Tuning an antibody against a muconolactone isomerase domain

The target, a muconolactone isomerase domain-containing protein from Corynebacterium alimapuense: MPGQLFEGQLMSTWLIRLSAQLPAEMDPEARADLIERTRLAVEGWPEVQLWRLVGGWSVVAVVNSEHPHELIVELPLYPWLTVNIEPLAAF

The starting antibody Fv: VH: EVQLQQSGPDLVKPGASVKISCKTSGYTFTDYAIHWVKQSHGKSLEWIGGINPLTGKTSYNQKFKDKATMTVDKSSSTGYMELRSLTSEDSAVYYCTRANGYLYAPSAFDYWGQGTLVTVSS VL: DIQMTQTTSSLSASLGDRVTITCSASQGVSGLLNWYQQKPDGTVKLLIYYTTLKQSGVPSRFSGSGSGTDYSLTISNLEPEDIATYYCQQGKSNPVTFGGGTKLEIK

Predicted structure:
């Protein structure tokens, strides 16, 4: 849809990028458990589109939400996440 | 510096209620859950529950769901726990603590209040 | 519910000793095992979380290890300020639960 602008394209559509920086000394079982819990949580976001980046735990998501921060702070890996949230609009 | 400052000790009568405060500072209040822990004299620590200060959502230990009510006040960065229908079994030190993560497991409690002694007189 | 057991309730050791405090769980906790120090005045601090990670400000003489159901806290060189009760806690599933504590005294 090149050249189209949609007035009111919602601030409710967000690009979310998450990258985890886990300590090297983290217990391997704890690491695996926290990663799995976080994956399940992100996959459970309503109507999310997800991509995983290769080479570590990193996720790109497109979500519709009034409060994207509320989704992120509940993630088990939150203490080790670098978070980037940007609003999206359609062309 | 992260700090959790609790209200002072309370001496209360059986059947009454008490509300304990936990004023936080040194971090963004809505980024971390507040949890509450009971320690009876000479006994281990028991988890009571946690509250998400951003949304107000709670999770209670089933043992305490009819005893405790947790709330927050975002404007003062303060958590509260009310204990109702007090008996001698409720006499304990009560701690507020911050989870290293949010409301649900896995939980590690990285900063603790100083504790509030509640004494229920016979 | 996951039960946490610290079979040693009280332990005496000399300054400079290596001290090990053990903790077992009724089922596996996947390394989501934390250690706390409670001083005689009631002050509680996190020492070790997720089995091996040190909380900020914790002396290097403290370390944690273990897997599955069996976990340990080690103090490699006991100092006077280490007089305290030490609790383990599992963070795997709600309700999170604590061990009964090990009171450490210096002879």
């Amino acid at each position: 849809m090149p050249g189209q602008l949609f007035e009111g394209q919602l601030m409710s559509t967000w690009l979310i990028r998450l990258s985890a920086q886990l300590p090297a000394e983290m217990d391997p079982e704890a690491r695996a458990d926290l990663i799995e819990r976080t994956r399940l949580a992100v996959e459970g976001w309503p109507e999310v589109q997800l991509w995983r980046l290769v080479g570590g735990w990193s996720v790109v998501a497109v979500v519709n939400s009034e409060h994207p921060h509320e989704l992120i702070v509940e993630l088990p890996l939150y203490p080790w996440l670098t978070v980037n949230i940007e609003p999206l609009a359609a062309f | 510096e992260v700090q959790l400052q609790q209200s002072g000790p309370d001496l209360v009568k059986p059947g009454a209620s008490v509300k304990i405060s936990c004023k936080t500072s040194g971090y963004t209040f809505t980024d971390y859950a507040i949890h509450w822990v009971k320690q009876s004299h000479g006994k281990s620590l028991e988890w009571i529950g946690g509250i998400n200060p951003l949304t107000g959502k709670t999770s209670y230990n089933q043992k305490f769901k009819d005893k405790a009510t947790m709330t927050v006040d975002k404007s003062s960065s303060t958590g509260y726990m009310e204990l109702r229908s007090l008996t001698s079994e409720d006499s304990a030190v009560y701690y507020c603590t911050r989870a290293n993560g949010y409301l649900y497991a896995p939980s590690a409690f990285d900063y603790w209040g100083q504790g509030t002694l509640v004494t229920v007189s016979s | 519910d996951i039960q946490m057991t610290q079979t040693t309730s009280s332990l005496s050791a000399s300054l400079g000793d290596r001290v090990t405090i053990t903790c077992s769980a009724s089922q596996g906790v996947s390394g989501l095992l934390n250690w706390y120090q409670q001083k005689p005045d009631g002050t509680v601090k996190l020492l070790i979380y997720y089995t091996t990670l040190k909380q900020s400000g914790v002396p290097s003489r403290f370390s944690g290890s273990g897997s599955g159901t069996d976990y340990s806290l080690t103090i490699s060189n006991l100092e006077p300020e280490d007089i305290a009760t030490y609790y383990c806690q599992q963070g795997k599933s709600n309700p999170v639960t604590f061990g009964g504590g090990t009171k450490l005294e210096i002879k």

H: and L: mark the antibody's heavy and light chains, each numbered sequentially, and unprefixed residues belong to the target. The light chain starts against a helix carrying E29, A30, D33, L34 and R37, the loop before it, and W80. The heavy chain reaches R37 and a second helix bearing E70, V73 and E74. All structures and outcomes here are computed, with no experimental confirmation.

Each variant is compared with the parent sequence, the best design so far, and only improvements carry forward.

1. Problem: Weaker or stronger, the binder with H:N100L + L:L32Y + L:Y50L? Solution: Stronger, as predicted, so this becomes the parent sequence. In CDR-H3, H:L100 settles against P79, which asparagine only grazes. In CDR-L1, L:Y32 gives up A30 but hydrogen-bonds to D33 and R37, while L:L50 in CDR-L2 keeps W80 and loses L34. No substitution can take sole credit.

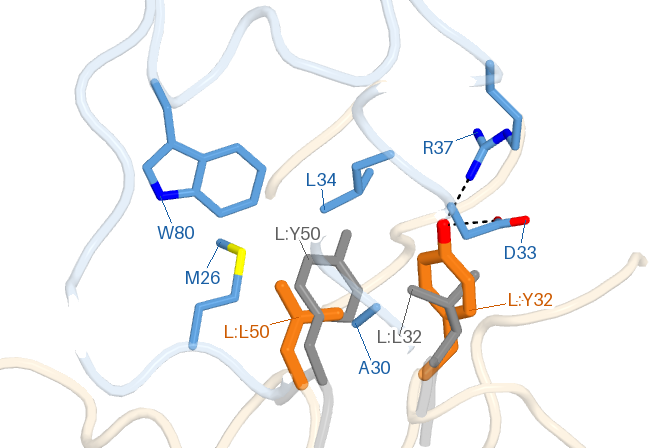
L:L32Y and L:Y50L near D33, L34, R37 and W80, with old side chains gray, new ones orange and target residues blue. The close-ups each come from a single predicted structure, whose polar contacts are dashed; the text goes by what most predictions agree on, which may be fewer bonds.

2. Problem: Would H:D31Y + L:G31L compromise the binder's hold? Solution: Yes, the predicted hold is far weaker. The original CDR1 residues only brush the target, H:D31 at Y78 and L:G31 at D27, E29 and A30. Added bulk may crowd the interface, but there is no reliable structure to check.

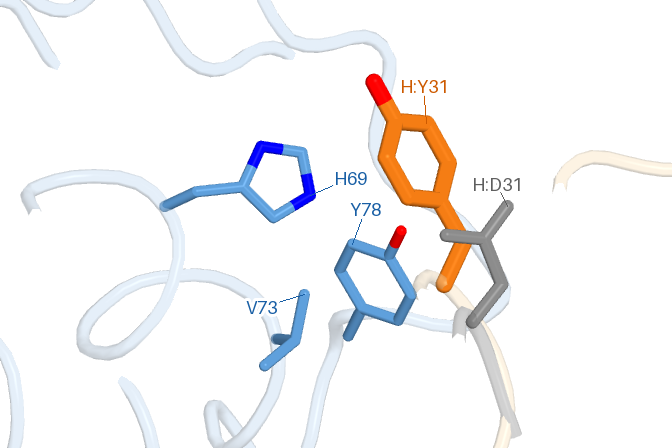
H:D31Y beside H69, V73 and Y78.

3. Problem: Would L:Y49F + L:L50F + L:L53P make the binder better? Solution: Probably not; it looks far worse. In the parent sequence, L:Y49 skims W80, L:L50 rests on it, and L:L53 covers P23, E25 and M26. Proline might distort CDR-L2, though the variant cannot be placed with confidence.

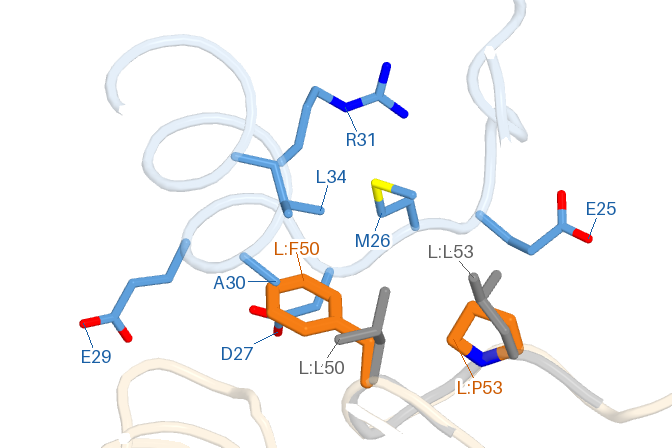
L:L50F and L:L53P laid onto the parent's pose, near E25, M26 and L34.

4. Problem: Is binding weaker or stronger with H:G101R + L:Y32N? Solution: Weaker, in the model. Where glycine hardly reaches P79, H:R101 contacts it and bonds to the P76 backbone. L:N32 keeps the D33 hydrogen bond but loses the R37 bond and the ring's packing, which may outweigh those gains.

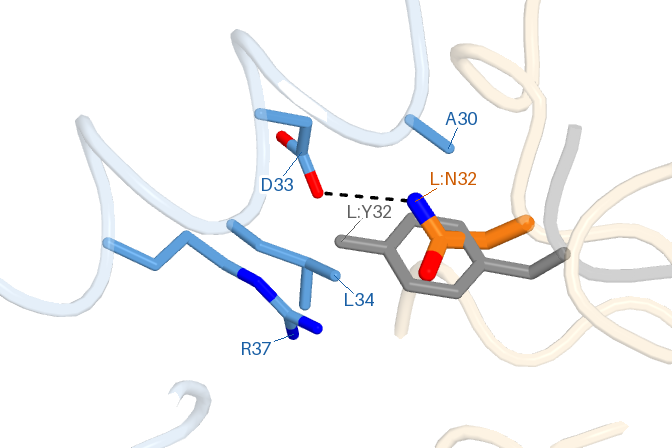
L:Y32N with A30, D33, L34 and R37.

5. Problem: Would H:D31Y + H:L54K + H:L100I loosen the grip? Solution: Yes, a looser grip is expected. In CDR-H2, H:L54 lies against H69, E70 and V73, whereas lysine scarcely meets E70 despite its opposite charge. The other two positions keep their contacts, making lost leucine packing a plausible cause.

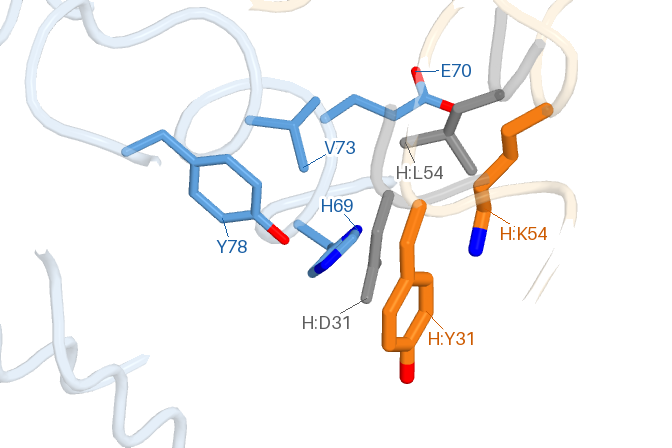
H:L54K and H:D31Y near H69, E70, V73 and Y78.

6. Problem: Would H:L54F + L:S30T + L:L50Y improve the binder? Solution: Probably not; it looks worse. H:F54 trades H69 and V73 for H67, L:T30 touches D33 but drops serine's backbone bond to A30, and L:Y50 regains L34. The L:Y32 bond to R37 and the L:K92 salt bridge to D33 also vanish, so polar losses may dominate.

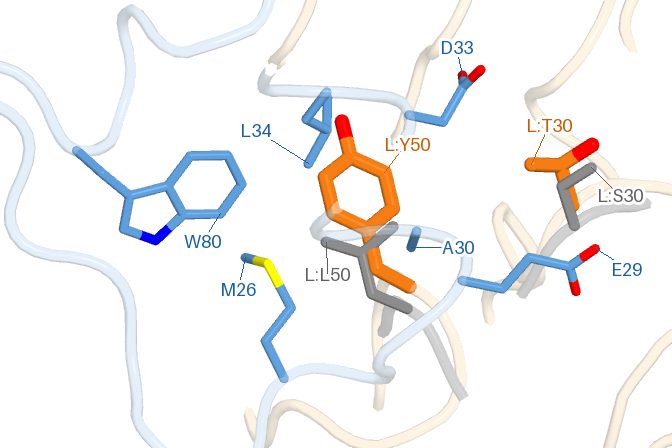
L:L50Y and L:S30T among E29, A30, D33, L34 and W80.

7. Problem: Weaker or stronger with H:D31W + H:A105Q + L:Y32K? Solution: Far weaker, by prediction. H:D31 and H:A105 have only marginal contacts, while L:Y32 bonds to D33 and R37. Lysine there could be repelled by R37, but no dependable binding arrangement emerges to confirm it.

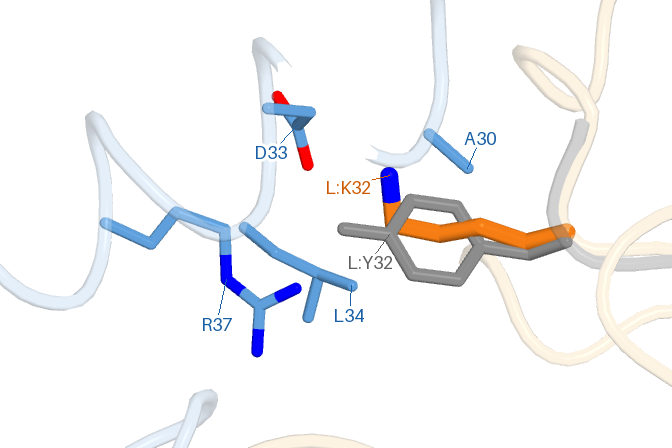
L:Y32K laid onto the parent's pose, beside D33, L34 and R37.

8. Problem: Would H:N52Q + H:L100T + L:Y32L compromise the hold? Solution: Unlikely; the predicted hold tightens, and all three carry forward. H:Q52 gives up asparagine's hydrogen bond to E74, but H:K57 gains a salt bridge there. H:T100 keeps P79, and L:L32 exchanges tyrosine's hydrogen bonds for packing that extends to A30. The new contacts may more than repay the lost bonds.

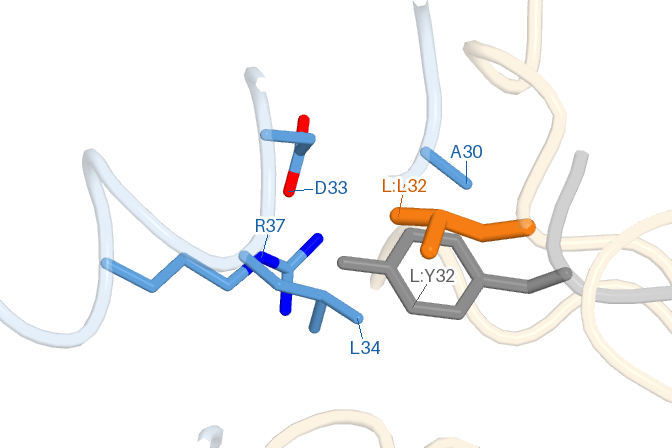
L:Y32L against A30, D33, L34 and R37.

9. Problem: Would H:G101M + L:K92Y make the binder better? Solution: Probably, yes, and it becomes the parent sequence. Methionine lies against V73, which glycine only skims. In CDR-L3, L:Y92 keeps the backbone bond to R37 and sacrifices the D33 salt bridge, but removes a positive charge beside R37. Hydrophobic packing, reduced repulsion or both could account for the gain.

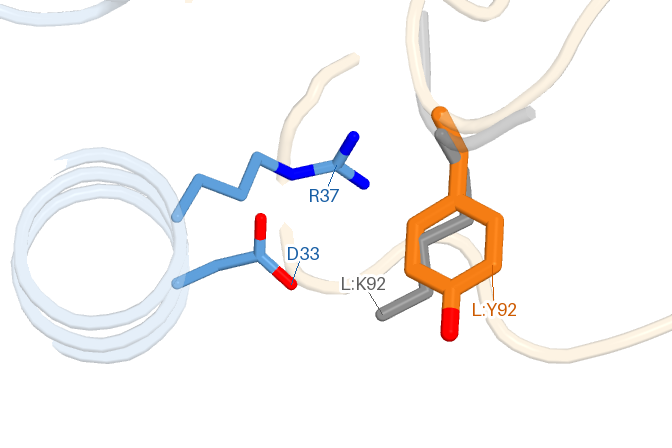
L:K92Y beside D33 and R37.

10. Problem: Does H:Y104V + L:L32Y weaken or strengthen binding? Solution: Predicted binding weakens sharply. L:Y32 leaves A30 and bonds to D33, R37 and the L34 backbone, yet the heavy chain loses packing at V73, E74 and P79. Neither residue at H:104 steadily touches the target, so any effect there is presumably indirect.

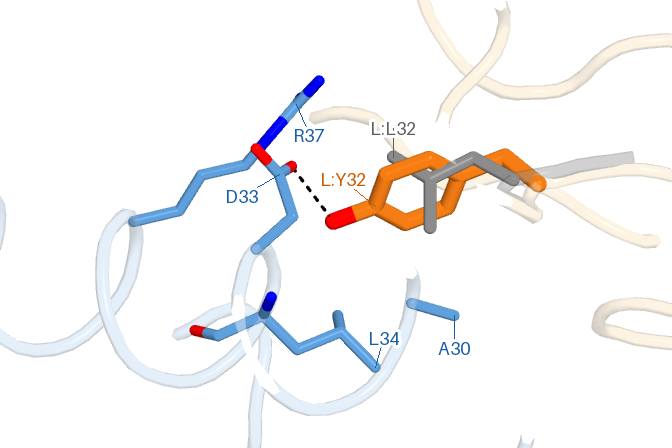
L:L32Y with A30, D33, L34 and R37.

11. Problem: Would H:Y104V + H:A108I + L:G91A undermine the hold? Solution: Yes, the modelled hold weakens. None of these CDR3 positions has a lasting target contact before or after, and H:P106 even gains L34. The contacts do not explain the result.

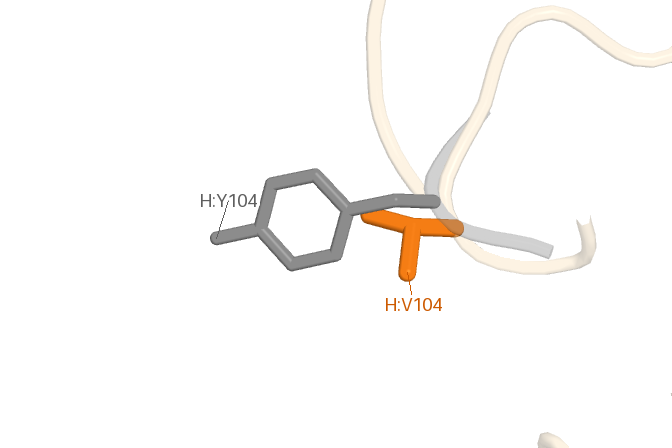
H:Y104V, with no target residue close enough to draw.

12. Problem: Would H:Q52N + H:Y104V + L:L32Y give a better binder? Solution: Probably not; it looks worse. H:N52 replaces packing on E74 with a hydrogen bond, and L:Y32 makes its polar contacts again, but L:L50 loses L34 and L:G68 its bond to E29. The drop is smaller than in variant 10, suggesting asparagine helps in this background.

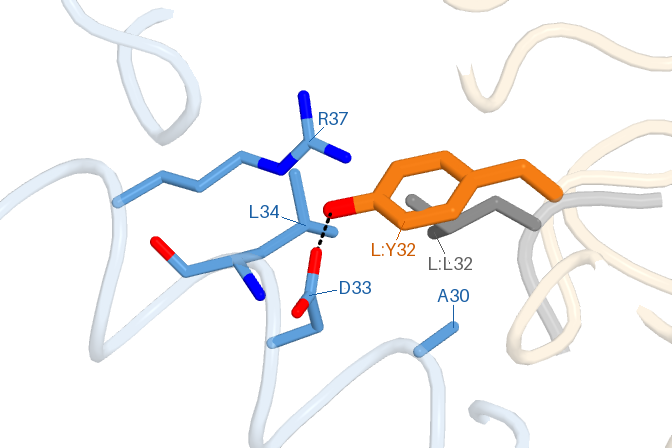
L:L32Y facing A30, D33, L34 and R37.

13. Problem: Weaker or stronger, the binder with H:S107A + L:G31T? Solution: Weaker, as computed. H:107 has no steady target contact either way. L:T31 turns glycine's glancing contacts into bonds with D27 and the A30 backbone, while L:T51 loses D27 and L:G68 loses E29. The added side chain may displace its neighbours.

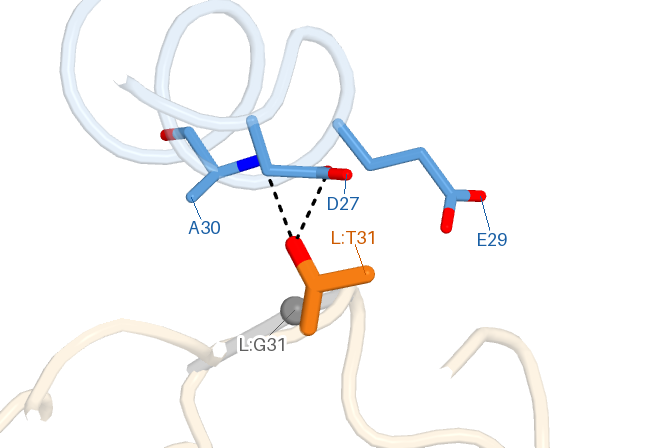
L:G31T near D27, E29 and A30.

14. Problem: Would H:L54I + H:A105D + L:G31S compromise the grip? Solution: Yes, that is the prediction. H:I54 keeps E70, and H:D105, like alanine, only brushes R37, forming no salt bridge. L:S31 adds bonds to D27 and E29, perhaps at too high a price, since L:T51 loses D27 and H:T100 loses P79.

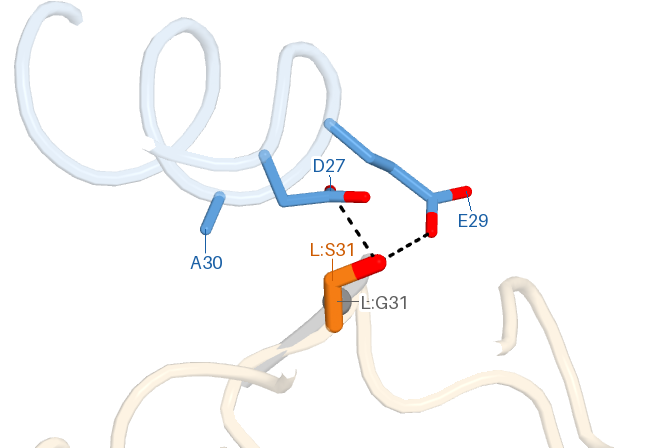
L:G31S beside D27, E29 and A30.

15. Problem: Would H:T100L + L:L32Y improve the design? Solution: Probably not; it looks worse. L:Y32 adds bonds to D33 and the L34 backbone, but H:L100 loosens threonine's contact with P79, and H:M101 shifts from V73 to W80. Both new residues appear in successful variant 1, so their value seems to depend on context.

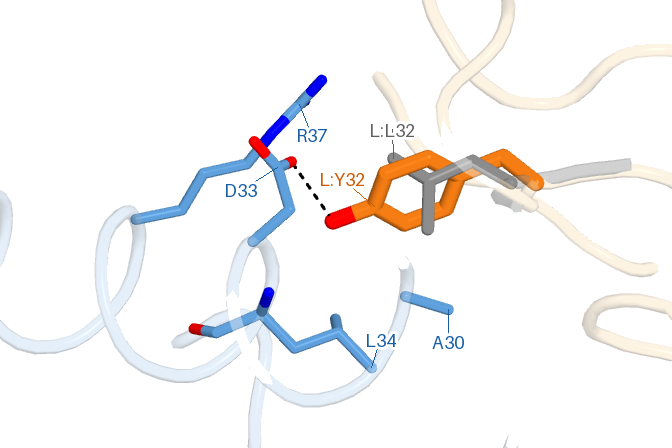
L:L32Y alongside A30, D33, L34 and R37.

16. Problem: Is binding weaker or stronger with L:L32Y + L:G91A? Solution: It is expected to be weaker. L:91 still lacks steady contact, while L:Y32 swaps A30 packing for bonds to D33, L34 and R37. As in variant 12, L:S30, L:L50 and L:G68 lose contacts, hinting that the larger ring shifts the light chain.

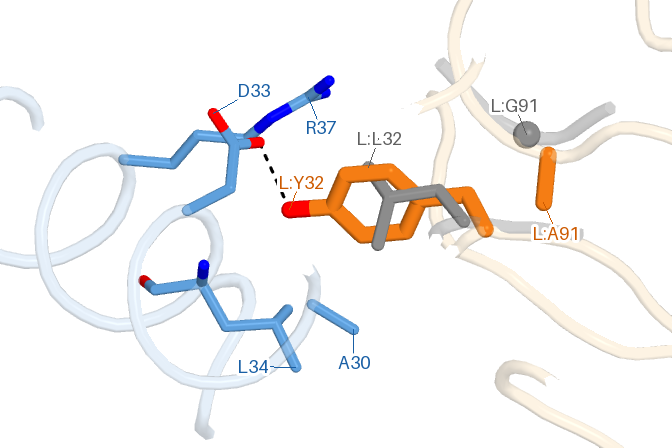
L:L32Y and L:G91A with A30, D33, L34 and R37.

17. Problem: Would H:L54I + H:Y104V + L:L32Y loosen the hold? Solution: Yes, greatly, in the model. H:I54 retains E70 and L:Y32 gains a bond to D33, but H:T100, H:M101 and H:Y102 let go of P79, V73 and P76 respectively. As in variant 10, CDR-H3 appears unsettled.

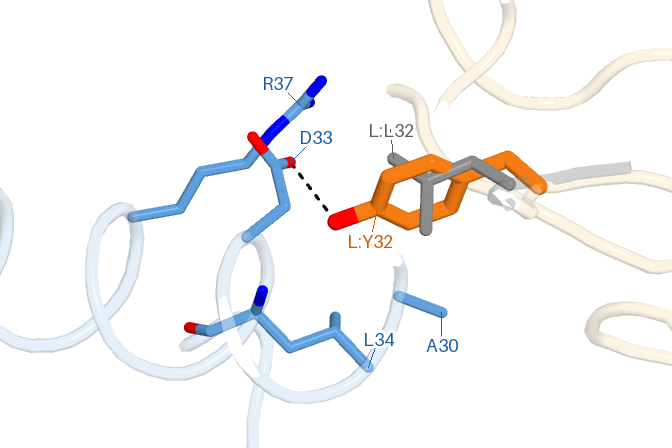
L:L32Y next to A30, D33, L34 and R37.

18. Problem: Would L:S30T + L:L53F + L:Y92R make the binder better? Solution: Probably not; it looks far worse. L:T30 adds a D33 hydrogen bond, and L:F53 keeps leucine's partners. L:R92 restores the D33 salt bridge but returns positive charge beside R37. That repulsion may contribute, along with packing lost elsewhere at D27, L34 and P79.

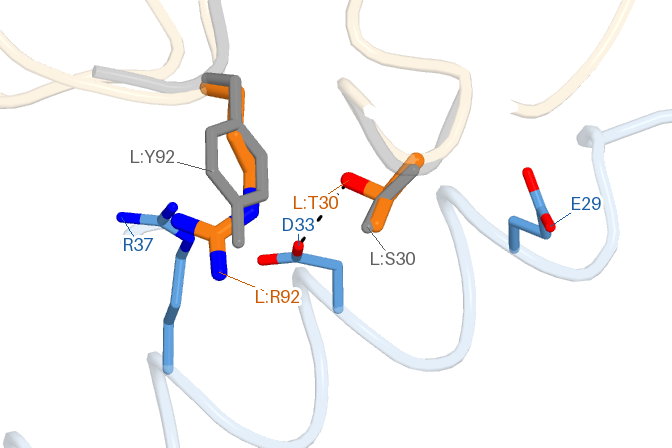
L:S30T and L:Y92R near E29, D33 and R37.

The best design overall is variant 9: VH: EVQLQQSGPDLVKPGASVKISCKTSGYTFTDYAIHWVKQSHGKSLEWIGGIQPLTGKTSYNQKFKDKATMTVDKSSSTGYMELRSLTSEDSAVYYCTRATMYLYAPSAFDYWGQGTLVTVSS VL: DIQMTQTTSSLSASLGDRVTITCSASQGVSGLLNWYQQKPDGTVKLLIYLTTLKQSGVPSRFSGSGSGTDYSLTISNLEPEDIATYYCQQGYSNPVTFGGGTKLEIK

It differs from the start by H:N52Q + H:N100T + H:G101M + L:Y50L + L:K92Y and is predicted to be far better, with a confidently modelled interface.

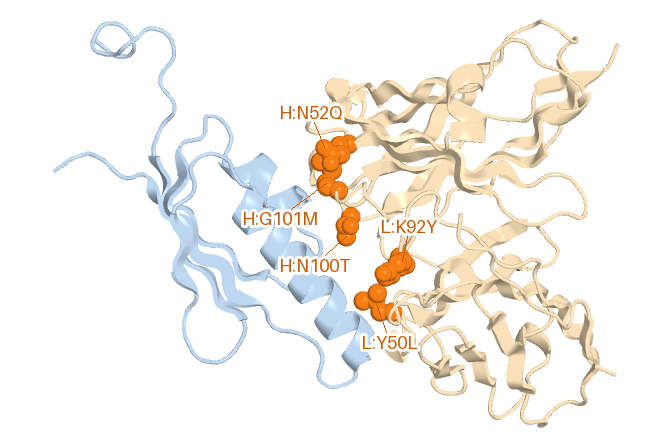
The final complex, target pale blue and binder pale orange, with side chains that differ from the start as orange spheres.

On the heavy chain, the predictions favor uncharged side chains that pack closely: H:L54 and H:T55 on E70, H:Q52 on E74, H:T100 on P79, H:M101 on V73, and H:Y102 on E74 and P76. H:K57 supplies a positive partner for E74.

On the light chain, they favor leucines: L:L32 on A30 and L34, L:L50 on L34 and W80, and L:L53 on P23, E25 and M26. Hydrogen bonds involving backbone hold L:S30, L:T52, L:G68 and the neutral L:Y92 to the target.

They lean against positive charge at L:92, replacing L:G31, and H:Y104V. Tyrosine at L:32 belongs to an early improvement, but every variant that reintroduces it fares worse. Because substitutions come in groups, these preferences are inferences. The recurring caution is to avoid gaining hydrogen bonds at one position while losing the contacts around it.